Designing an antibody Fv against an excisionase-family DNA-binding domain

The site on this target mixes basic side chains, polar rings and exposed hydrophobic patches across several helices and their connecting loops. A binder has to cover the greasy parts while finding partners for the charged and polar groups it takes out of water. The target is an excisionase-family DNA-binding domain-containing protein from Selenomonas ruminantium, and the binder is an antibody Fv. All structures and binding effects described here come from calculation, with no experimental measurement.

Target sequence: MKVEKNILTVAEAACILSCSPHVIYRLIHSNALGAFKDAEGRPWRIPESCIKDYVASRMSNATSLK

Starting Fv: VH: EVQLQQSGGELAKPGASVKMSCKSSGYTFTDDIMHWAKQAAGAGLEWIGYIIPDIDYDAYNAAFKGKATLAADKSSSTAYMAAAALTSEDSAVYYCAREPGDSEAYWGQGTTLTVSS VL: DVLMTQAPLTLPVSLGDQASISCRSSQALDNLFIGDDLEWYLQKPGQSPALLIYKVSNRASGVPDRFSGSGSGTDFTLKISRVEAEDLGVYYCFQGNTDPLTFGGGTKLEIK

The two are predicted to dock like this:
Amino acid sequence: MKVEKNILTVAEAACILSCSPHVIYRLIHSNALGAFKDAEGRPWRIPESCIKDYVASRMSNATSLK
Amino acid sequence: EVQLQQSGGELAKPGASVKMSCKSSGYTFTDDIMHWAKQAAGAGLEWIGYIIPDIDYDAYNAAFKGKATLAADKSSSTAYMAAAALTSEDSAVYYCAREPGDSEAYWGQGTTLTVSS
Amino acid sequence: DVLMTQAPLTLPVSLGDQASISCRSSQALDNLFIGDDLEWYLQKPGQSPALLIYKVSNRASGVPDRFSGSGSGTDFTLKISRVEAEDLGVYYCFQGNTDPLTFGGGTKLEIK
């Protein structure tokens, strides 16, 4: 059963993007994927809207490369 | 400058366990994702796994599941790899490595493990 | 698991020659969202591996422009336009798309 959330974990984001979790960290650190922490030392939290924005950017670029 | 300093070489007997360390310094990006790799004498690089301390997550190559255990201490910026039930096939140089972004990779100097026969 | 196969295993060259190293993946890396996370590393004698190329074709900082990467899908190539003595060592390709992450078997670049 799929869990619907407004805010995703790194593991959930990696599942959606069909990639290894280490890639999510690289995307966040390069500012390609929006995310925040509640405090220093806490896990990244990824708003679902940030996932949608990232995917939309990739799909737009892929369409333009056609 | 980011540096990864690995612990000194180890000599162990078959059946023993070992724990080696990898300390990050220089750059303060704190997520501490750490990859580990093995290179036996005269052989290529073999990826062991990685750890993401912030979420208490690790992933392993199937060949190392049950052999290697990854851990991290965020407060000291140190990652650890333990290996158990050692055999001569575990003799190798072990590297830690980080990839903070797409364009950068930092590798430790390697820790040599020798398991006597 | 994605198997990365390199060829040749040993590549003897004269200084100044062009060199070409092949890396083939057992399945396409083609991730729609992140692209091809294919890297090339050089391990010089007695040293740790160092990143040369990331994301197929991008040179890491400080890597000379005589190094170029190309390819897509399952077939990737590293080229060195004019081999210098400092280029000698073992070259590894690496895929970061899918766990378990995997290295190629290595290609030793040496003087013939």
């Amino acid at each position: 059963m799929k869990v619907e959330k407004n805010i995703l974990t790194v593991a959930e984001a990696a599942c959606i993007l069909s990639c290894s979790p280490h890639v999510i960290y690289r995307l966040i650190h390069s500012n390609a994927l929006g995310a925040f922490k509640d405090a220093e030392g806490r896990p990244w939290r990824i708003p679902e809207s940030c996932i949608k924005d990232y995917v939309a950017s990739r799909m737009s670029n892929a369409t333009s490369l056609k | 400058e980011v540096q990864l300093q690995q612990s000194g070489g180890e000599l162990a007997k078959p059946g023993a366990s070992v724990k080696m360390s990898c300390k990050s310094s220089g750059y303060t990006f704190t997520d501490d994702i750490m990859h580990w790799a093995k290179q036996a004498a005269g052989a290529g690089l073999e990826w062991i796994g990685y750890i993401i301390p912030d979420i208490d997550y690790d992933a392993y190559n199937a060949a190392f599941k049950g052999k290697a255990t990854l851990a991290a201490d965020k407060s000291s910026s140190t990652a650890y790899m333990a290996a158990a039930a050692l055999t001569s096939e575990d003799s190798a140089v072990y590297y830690c490595a980080r990839e903070p972004g797409d364009s950068e990779a930092y590798w430790g100097q390697g820790t040599t493990l020798t398991v006597s026969s | 698991d994605v198997l990365m196969t390199q060829a040749p295993l040993t590549l003897p060259v004269s200084l100044g020659d062009q060199a070409s190293i092949s890396c083939r993946s057992s399945q396409a890396l083609d991730n729609l969202f992140i692209g091809d996370d294919l890297e090339w590393y050089l391990q010089k004698p007695g040293q740790s591996p160092a990143l040369l190329i990331y994301k197929v074709s991008n040179r890491a900082s400080g890597v000379p422009d005589r190094f170029s990467g190309s390819g897509s899908g399952t077939d990737f190539t590293l080229k060195i336009s004019r081999v210098e003595a400092e280029d000698l060592g073992v070259y590894y390709c690496f895929q970061g798309n899918t766990d378990p992450l995997t290295f190629g078997g290595g290609t030793k670049l040496e003087i013939k």

Numbering runs sequentially along each chain, without an antibody numbering scheme. In the starting model, the heavy-chain loops cover target P21, Y25 and H29, while light-chain CDR-L1 lies across target L17, V23 and the helix carrying R58. Both chains converge on target H22 and R26. Each mutant is compared with the parent sequence, meaning the best design up to that point.

1. The first mutant is heavy-chain D54E/P100E/D102E. D54 in CDR-H2 only grazes target Y25, K37 and the G41 to P43 loop. In CDR-H3, the P100 backbone hydrogen-bonds to target H29, and D102 forms a salt bridge with target R26. The predicted effect is positive, and this becomes the parent sequence. E54 lies against target Y25, hydrogen-bonds to Y25 and H29, and forms a salt bridge with K37, which heavy-chain D31 gives up. Neither E100 nor E102 holds a steady contact. The extra methylene at 54 plausibly brings the carboxylate within reach of its partners, although the three mutations cannot be credited separately.

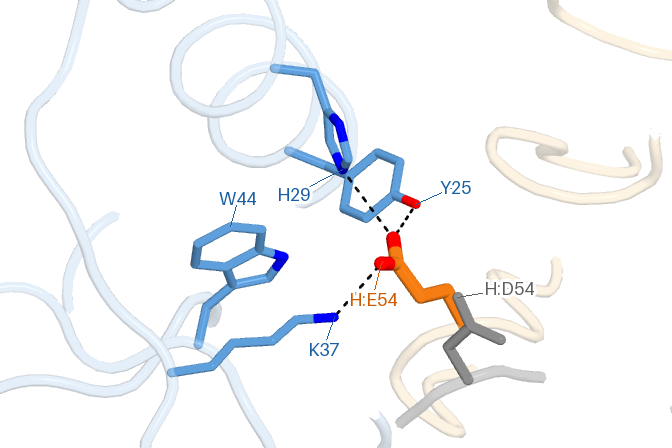
Heavy-chain D54E near target Y25, H29, K37 and W44, with the old binder overlaid on the new pose, the old side chain gray, the new one orange and target residues blue. Here and below, any dashes link polar atoms that lie close in one sampled model; the text goes by what most predictions agree on, which may be fewer bonds.

2. Light-chain F33L changes a CDR-L1 residue that rests against target R58 and M59 and hydrogen-bonds to R58 through its backbone. The mutation is expected to help, and it is carried forward. L33 contacts target L17, and its backbone bonds to both Y54 and R58. Across the interface, heavy-chain F29 and D31 pick up contacts with target H29. A compact, branched side chain may settle beside L17 more easily than the ring does in this setting.

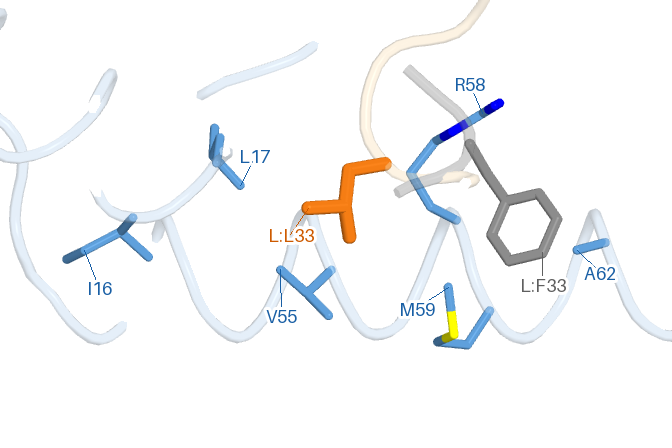
Light-chain F33L with target I16, L17, V55, R58, M59 and A62.

3. Heavy-chain E54K reverses the charge of a residue that pairs with target K37, hydrogen-bonds to Y25 and lies against Y25 and P43. The predicted effect is strongly negative, so the glutamate stays. K54 keeps none of those contacts and puts its positive charge close to K37. Trading an ion pair for repulsion is the likely cause, and this single mutation supports the importance of the acid at 54.

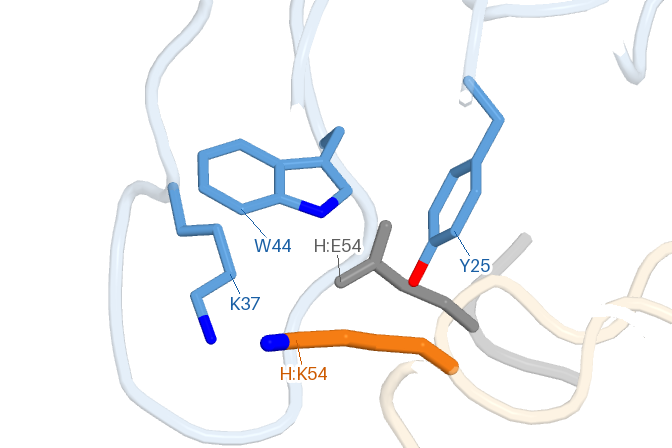
Heavy-chain E54K near target Y25, K37 and W44, with the old binder overlaid on the new pose.

4. Light-chain I34G removes a CDR-L1 side chain that nestles among target L17, C19, V23 and Y54. This is expected to hurt, and the parent sequence is kept. G34 has no lasting contact, the Fv changes position, and heavy-chain Y50 loses its hydrogen bond to target S20. Glycine leaves a hydrophobic patch uncovered and makes the loop more flexible, either of which could loosen the fit.

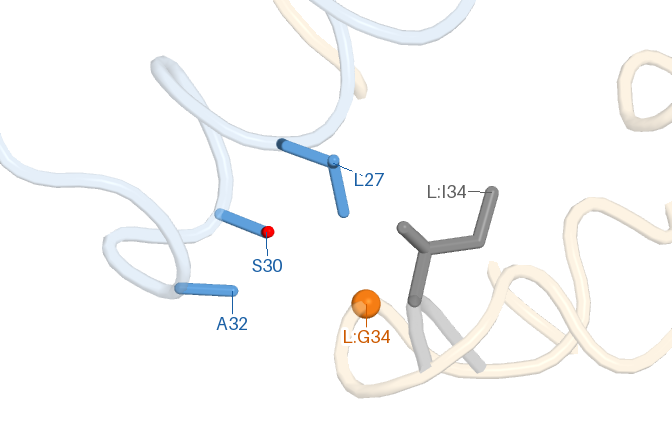
Light-chain I34G with target L27, S30 and A32, the old binder overlaid on the new pose.

5. In CDR-H2, heavy-chain I55 touches target V10, and I55T gives it a smaller, polar side chain with the same branching. The mutation is expected to hurt badly and is dropped. T55 contacts target P43 instead, while heavy-chain D31 rearranges, leaving target Y25 and pairing with K37. A hydroxyl is probably a poor substitute for hydrocarbon next to valine, though that small contact hardly explains so large a penalty.

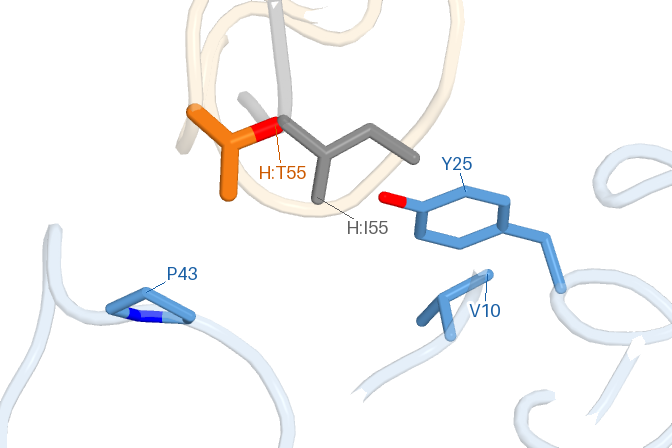
Heavy-chain I55T with target V10, Y25 and P43.

6. Heavy-chain F29Y/D31I/Y57M alters CDR-H1 and CDR-H2 together. F29 touches target H29, D31 hydrogen-bonds to that histidine and lies against Y25, and Y57 covers target P21. The predicted effect is large and negative, leaving the parent sequence in place. Y29 contacts target H29 and W44, and M57 still reaches P21, but I31 finds no stable partner. Heavy-chain Y50 and I52 also lose their hold on target H22 and P21, respectively. Removing the polar group at 31 may contribute, but the blame cannot be divided.

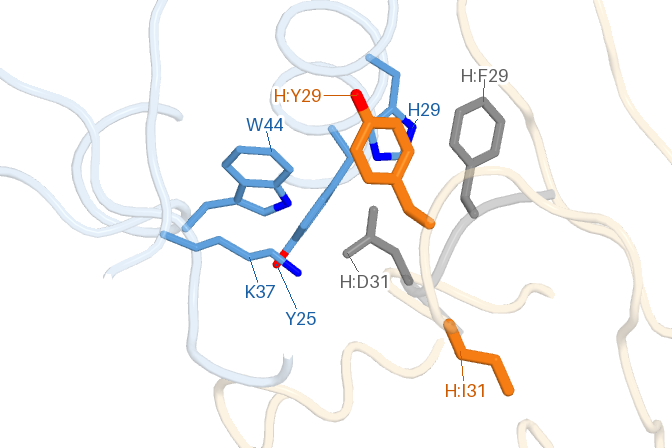
Heavy-chain F29Y/D31I with target Y25, H29, K37 and W44.

7. Heavy-chain Y50N shortens a CDR-H2 residue that sits against target H22 and hydrogen-bonds to S20 and the H22 backbone. The predicted effect is about neutral, and the parent sequence retains its tyrosine. N50 merely brushes S20, so the contacts do not explain why it is tolerated. The tyrosine may contribute less than its appearance suggests, perhaps because other residues also hold S20 and H22.

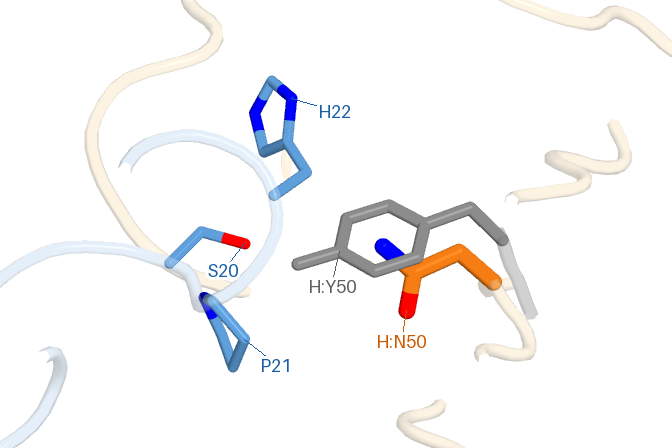
Heavy-chain Y50N with target S20, P21 and H22.

8. This mutant combines heavy-chain Y50F with light-chain L33M/D99L. Y50 and the CDR-L3 residue D99 both hydrogen-bond to target S20, while L33 touches target L17 and bonds to Y54 and R58 through its backbone. The combination is expected to hurt a great deal and is set aside. F50 and L99 both lie against target H22, and M33 spreads over L17, C19, V23 and Y54, but all three lose their hydrogen bonds. The Fv moves, breaking the salt bridge between heavy-chain E54 and target K37. Since Y50N is tolerated, removing both side-chain partners of S20 at once may be the problem, although L33M could also drive the movement.

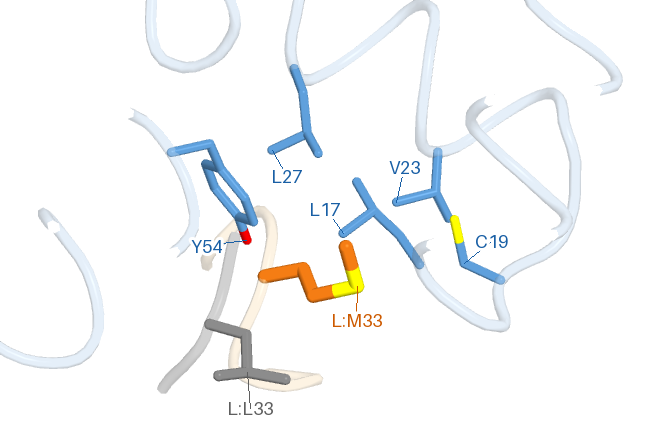
Light-chain L33M near target L17, C19, V23, L27 and Y54, with the old binder overlaid on the new pose.

9. Light-chain L32R/T98S changes two peripheral residues: L32 skims target R58 and M59, and T98 skims target S18 and S20. The predicted effect is negative, and neither is retained. R32 hydrogen-bonds to the backbone of target L17 and S18 and, through its own backbone, to R58, while S98 makes no persistent contact. The Fv sits differently, and heavy-chain Y50 loses its hydrogen bonds. Added positive charge near R58 may offset the new bonds, but the arginine is not tested alone.

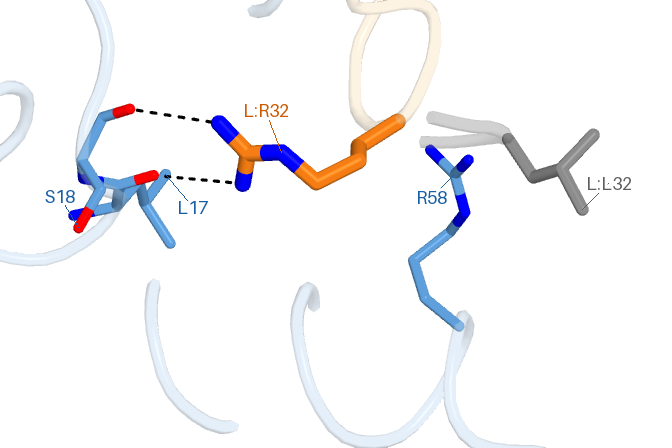
Light-chain L32R near target L17, S18 and R58, with the old binder overlaid on the new pose.

10. Heavy-chain E54L/E99H is joined by light-chain G96Q. E54 engages target Y25, K37 and P43, E99 in CDR-H3 bonds to target H22 and pairs with R26, and the G96 backbone in CDR-L3 bonds to H22. These mutations are expected to hurt, so the parent sequence stands. L54 rests on target G41 and P43, H99 is only marginally in contact with R26, and Q96 bonds to H22 while touching H22 and R26. The likeliest reading is that the new contacts fail to repay the lost salt bridges.

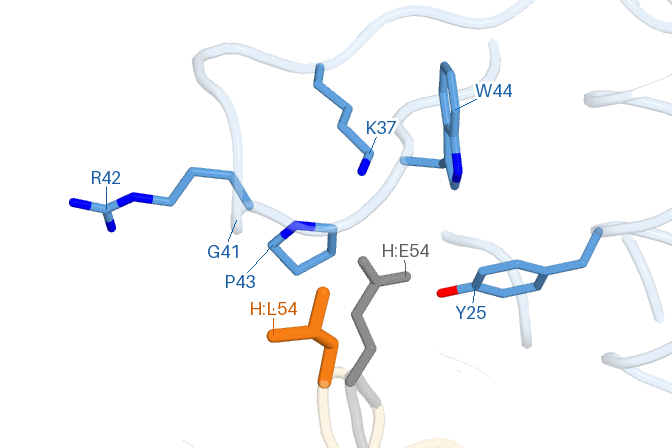
Heavy-chain E54L with target Y25, K37, G41, R42, P43 and W44.

11. Heavy-chain Y50D puts an acid in place of the tyrosine that contacts target S20 and H22. The predicted effect is strongly negative, and the mutant is discarded. No reliable binding arrangement emerges, so there are no new contacts to interpret. Asparagine is nearly the same size and is tolerated, which points to charge as the cause. A carboxylate here may be partly buried without a counterion, in a region already served by heavy-chain E99 and light-chain D99.

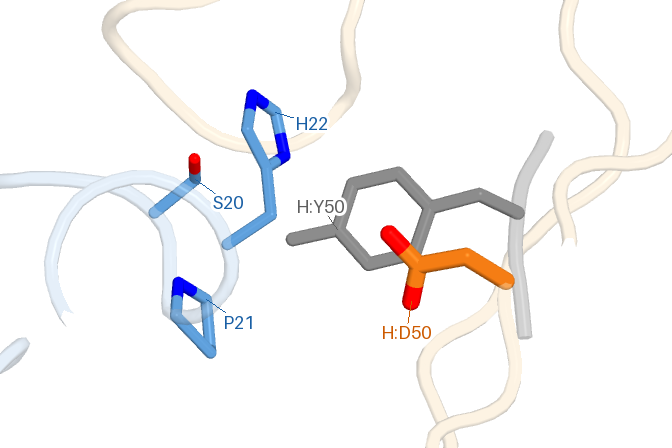
Heavy-chain Y50D with target S20, P21 and H22.

12. Heavy-chain Y50S/E54W is paired with light-chain L101T. Y50 contacts target S20 and H22, E54 contacts target Y25, K37 and P43, and L101 in CDR-L3 leans on H22. The set is expected to hurt severely and is not kept. The modelled placement of the Fv is too uncertain to assign contacts. Tryptophan cannot supply a salt bridge to K37, and the two smaller residues would cover less of H22, but either explanation is conjecture.

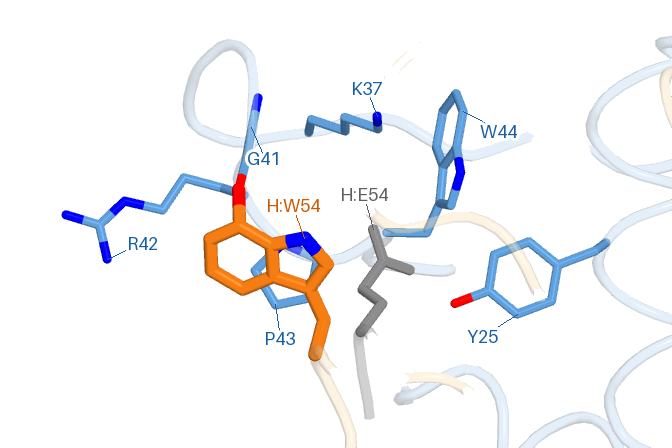
Heavy-chain E54W with target Y25, K37, G41, R42, P43 and W44.

13. Light-chain N31S/G35D alters CDR-L1, where N31 makes only glancing contact with target L17 and S18, and G35 with target R58. The pair is expected to help and becomes the new parent sequence. D35 forms a salt bridge with R58, and the backbones of S31 and neighboring L32 hydrogen-bond to the same arginine. Light-chain I34 loses its contact with target Y54. The acid plausibly supplies a counterion that R58 lacked, while serine may let the loop turn toward it, though their shares are unresolved.

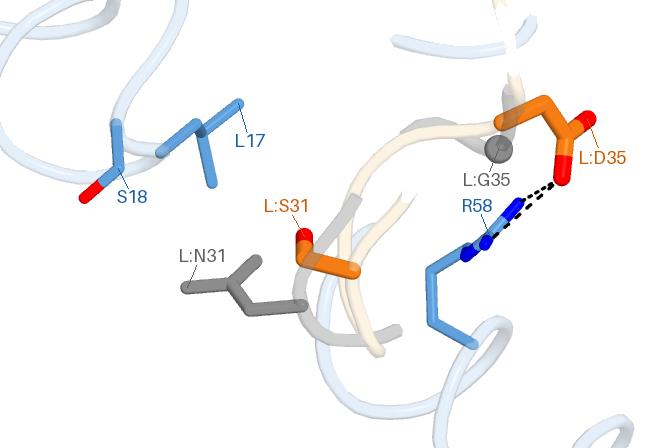
Light-chain N31S/G35D with target L17, S18 and R58.

14. Heavy-chain E102D restores the starting residue at a CDR-H3 position where the glutamate now lies against target R26. The mutation is expected to make little difference, and E102 remains. D102 keeps that contact and adds a salt bridge. R26 already pairs with heavy-chain E99 and light-chain D37 and E39, so another ion pair may barely cover the cost of removing its water.

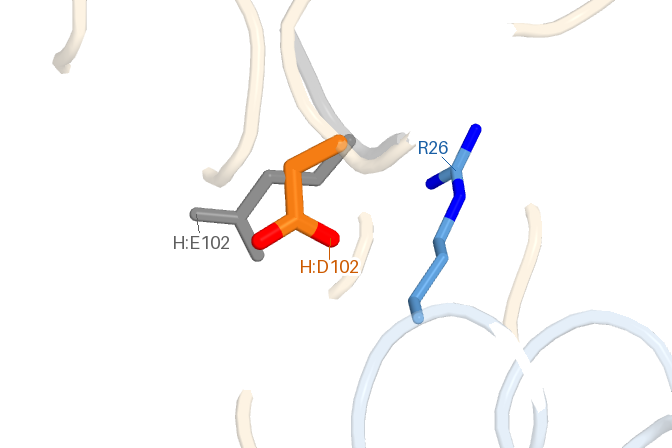
Heavy-chain E102D with target R26.

15. Heavy-chain G101E and light-chain N97V change residues that bind through their backbones, G101 to target R26 and N97 to the backbone of target S20. The predicted effect is negative, and both are left behind. V97 preserves its bond, whereas E101 has no consistent contact, and light-chain L33 loses its backbone bond to target R58. Glycine may allow a CDR-H3 conformation that glutamate resists, although a cost from valine cannot be excluded.

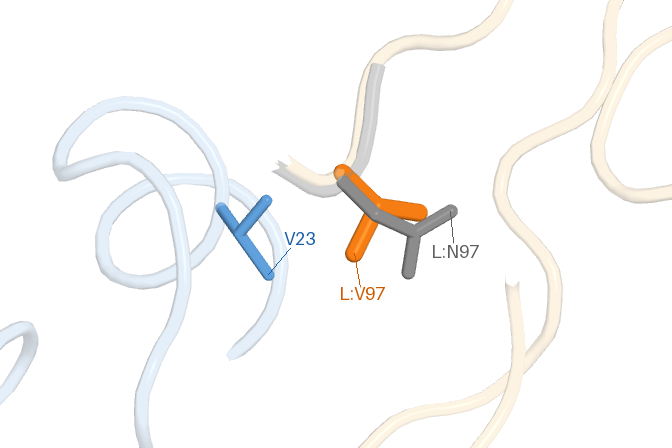
Light-chain N97V with target V23.

16. Heavy-chain Y57E replaces the CDR-H2 ring that covers target P21. This is expected to hurt, so the tyrosine stays. E57 leaves P21 and only approaches target A11, while heavy-chain D31 exchanges its contacts with target Y25 and H29 for a different set, including a salt bridge to K37. Proline stacks well against aromatic rings, and a carboxylate probably gains little on this nonpolar surface.

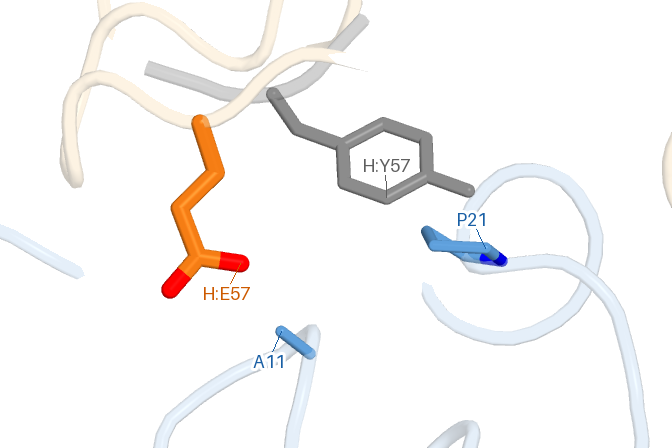
Heavy-chain Y57E with target A11 and P21.

17. Heavy-chain E102P puts proline in place of the glutamate lying against target R26. The predicted effect is negative, and the parent sequence is unchanged. P102 scarcely reaches R26, and the backbone bond from neighboring G101 to that arginine disappears. Since aspartate and glutamate perform alike here, the cost probably comes from constraining the loop, losing the negative charge, or both.

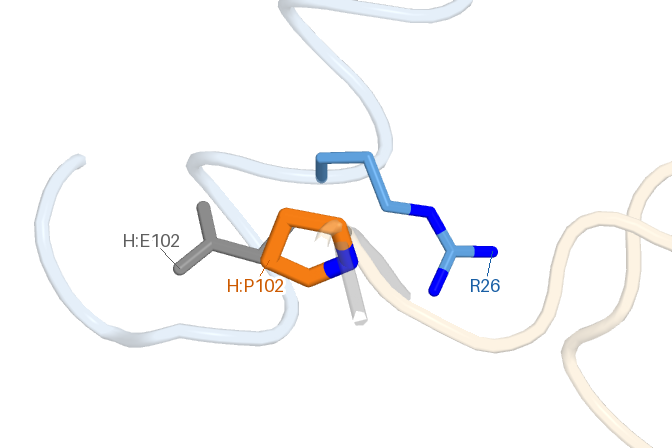
Heavy-chain E102P with target R26.

The best design overall is mutant 13, carrying heavy-chain D54E/P100E/D102E and light-chain N31S/F33L/G35D. It is predicted to bind far better than the starting Fv, with moderate confidence in the modelled interface.

Final Fv: VH: EVQLQQSGGELAKPGASVKMSCKSSGYTFTDDIMHWAKQAAGAGLEWIGYIIPEIDYDAYNAAFKGKATLAADKSSSTAYMAAAALTSEDSAVYYCAREEGESEAYWGQGTTLTVSS VL: DVLMTQAPLTLPVSLGDQASISCRSSQALDSLLIDDDLEWYLQKPGQSPALLIYKVSNRASGVPDRFSGSGSGTDFTLKISRVEAEDLGVYYCFQGNTDPLTFGGGTKLEIK

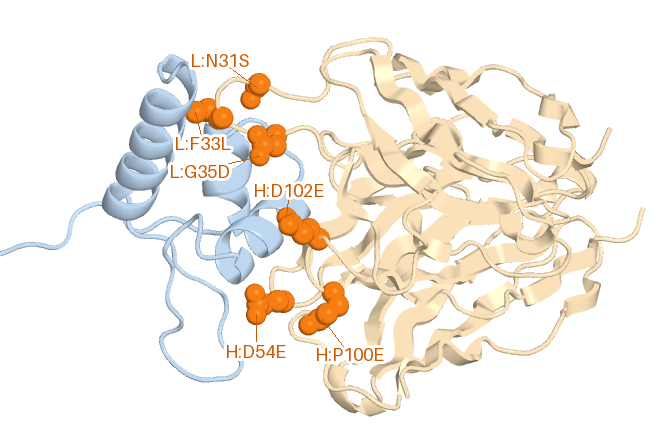
The whole final complex, with the target pale blue, the binder pale orange and side chains that differ from the start shown as orange spheres.

The predictions favor a binder that places an acid within reach of each basic residue in the site: heavy-chain E54 for target K37, light-chain D35 for R58, and heavy-chain E99 with light-chain D37 and E39 for R26. Either acid serves at heavy-chain 102. Between these charges they favor hydrophobic cover, with light-chain L33 and I34 over target L17, C19 and V23, heavy-chain I55 on V10, and heavy-chain Y57 on P21. Target S20, H22 and H29 appear to want hydrogen-bond partners, such as light-chain D99, the CDR-L3 backbone and heavy-chain D31, though that evidence comes from combined mutations. Heavy-chain 50 accepts neutral, polar tyrosine or asparagine. The changes to avoid, by these predictions, are a positive charge facing K37, an acid at heavy-chain 50 or 57, smaller or more polar replacements for the hydrophobic residues at light-chain 34 and heavy-chain 55, and changes that disturb the CDR-H3 backbone beside R26.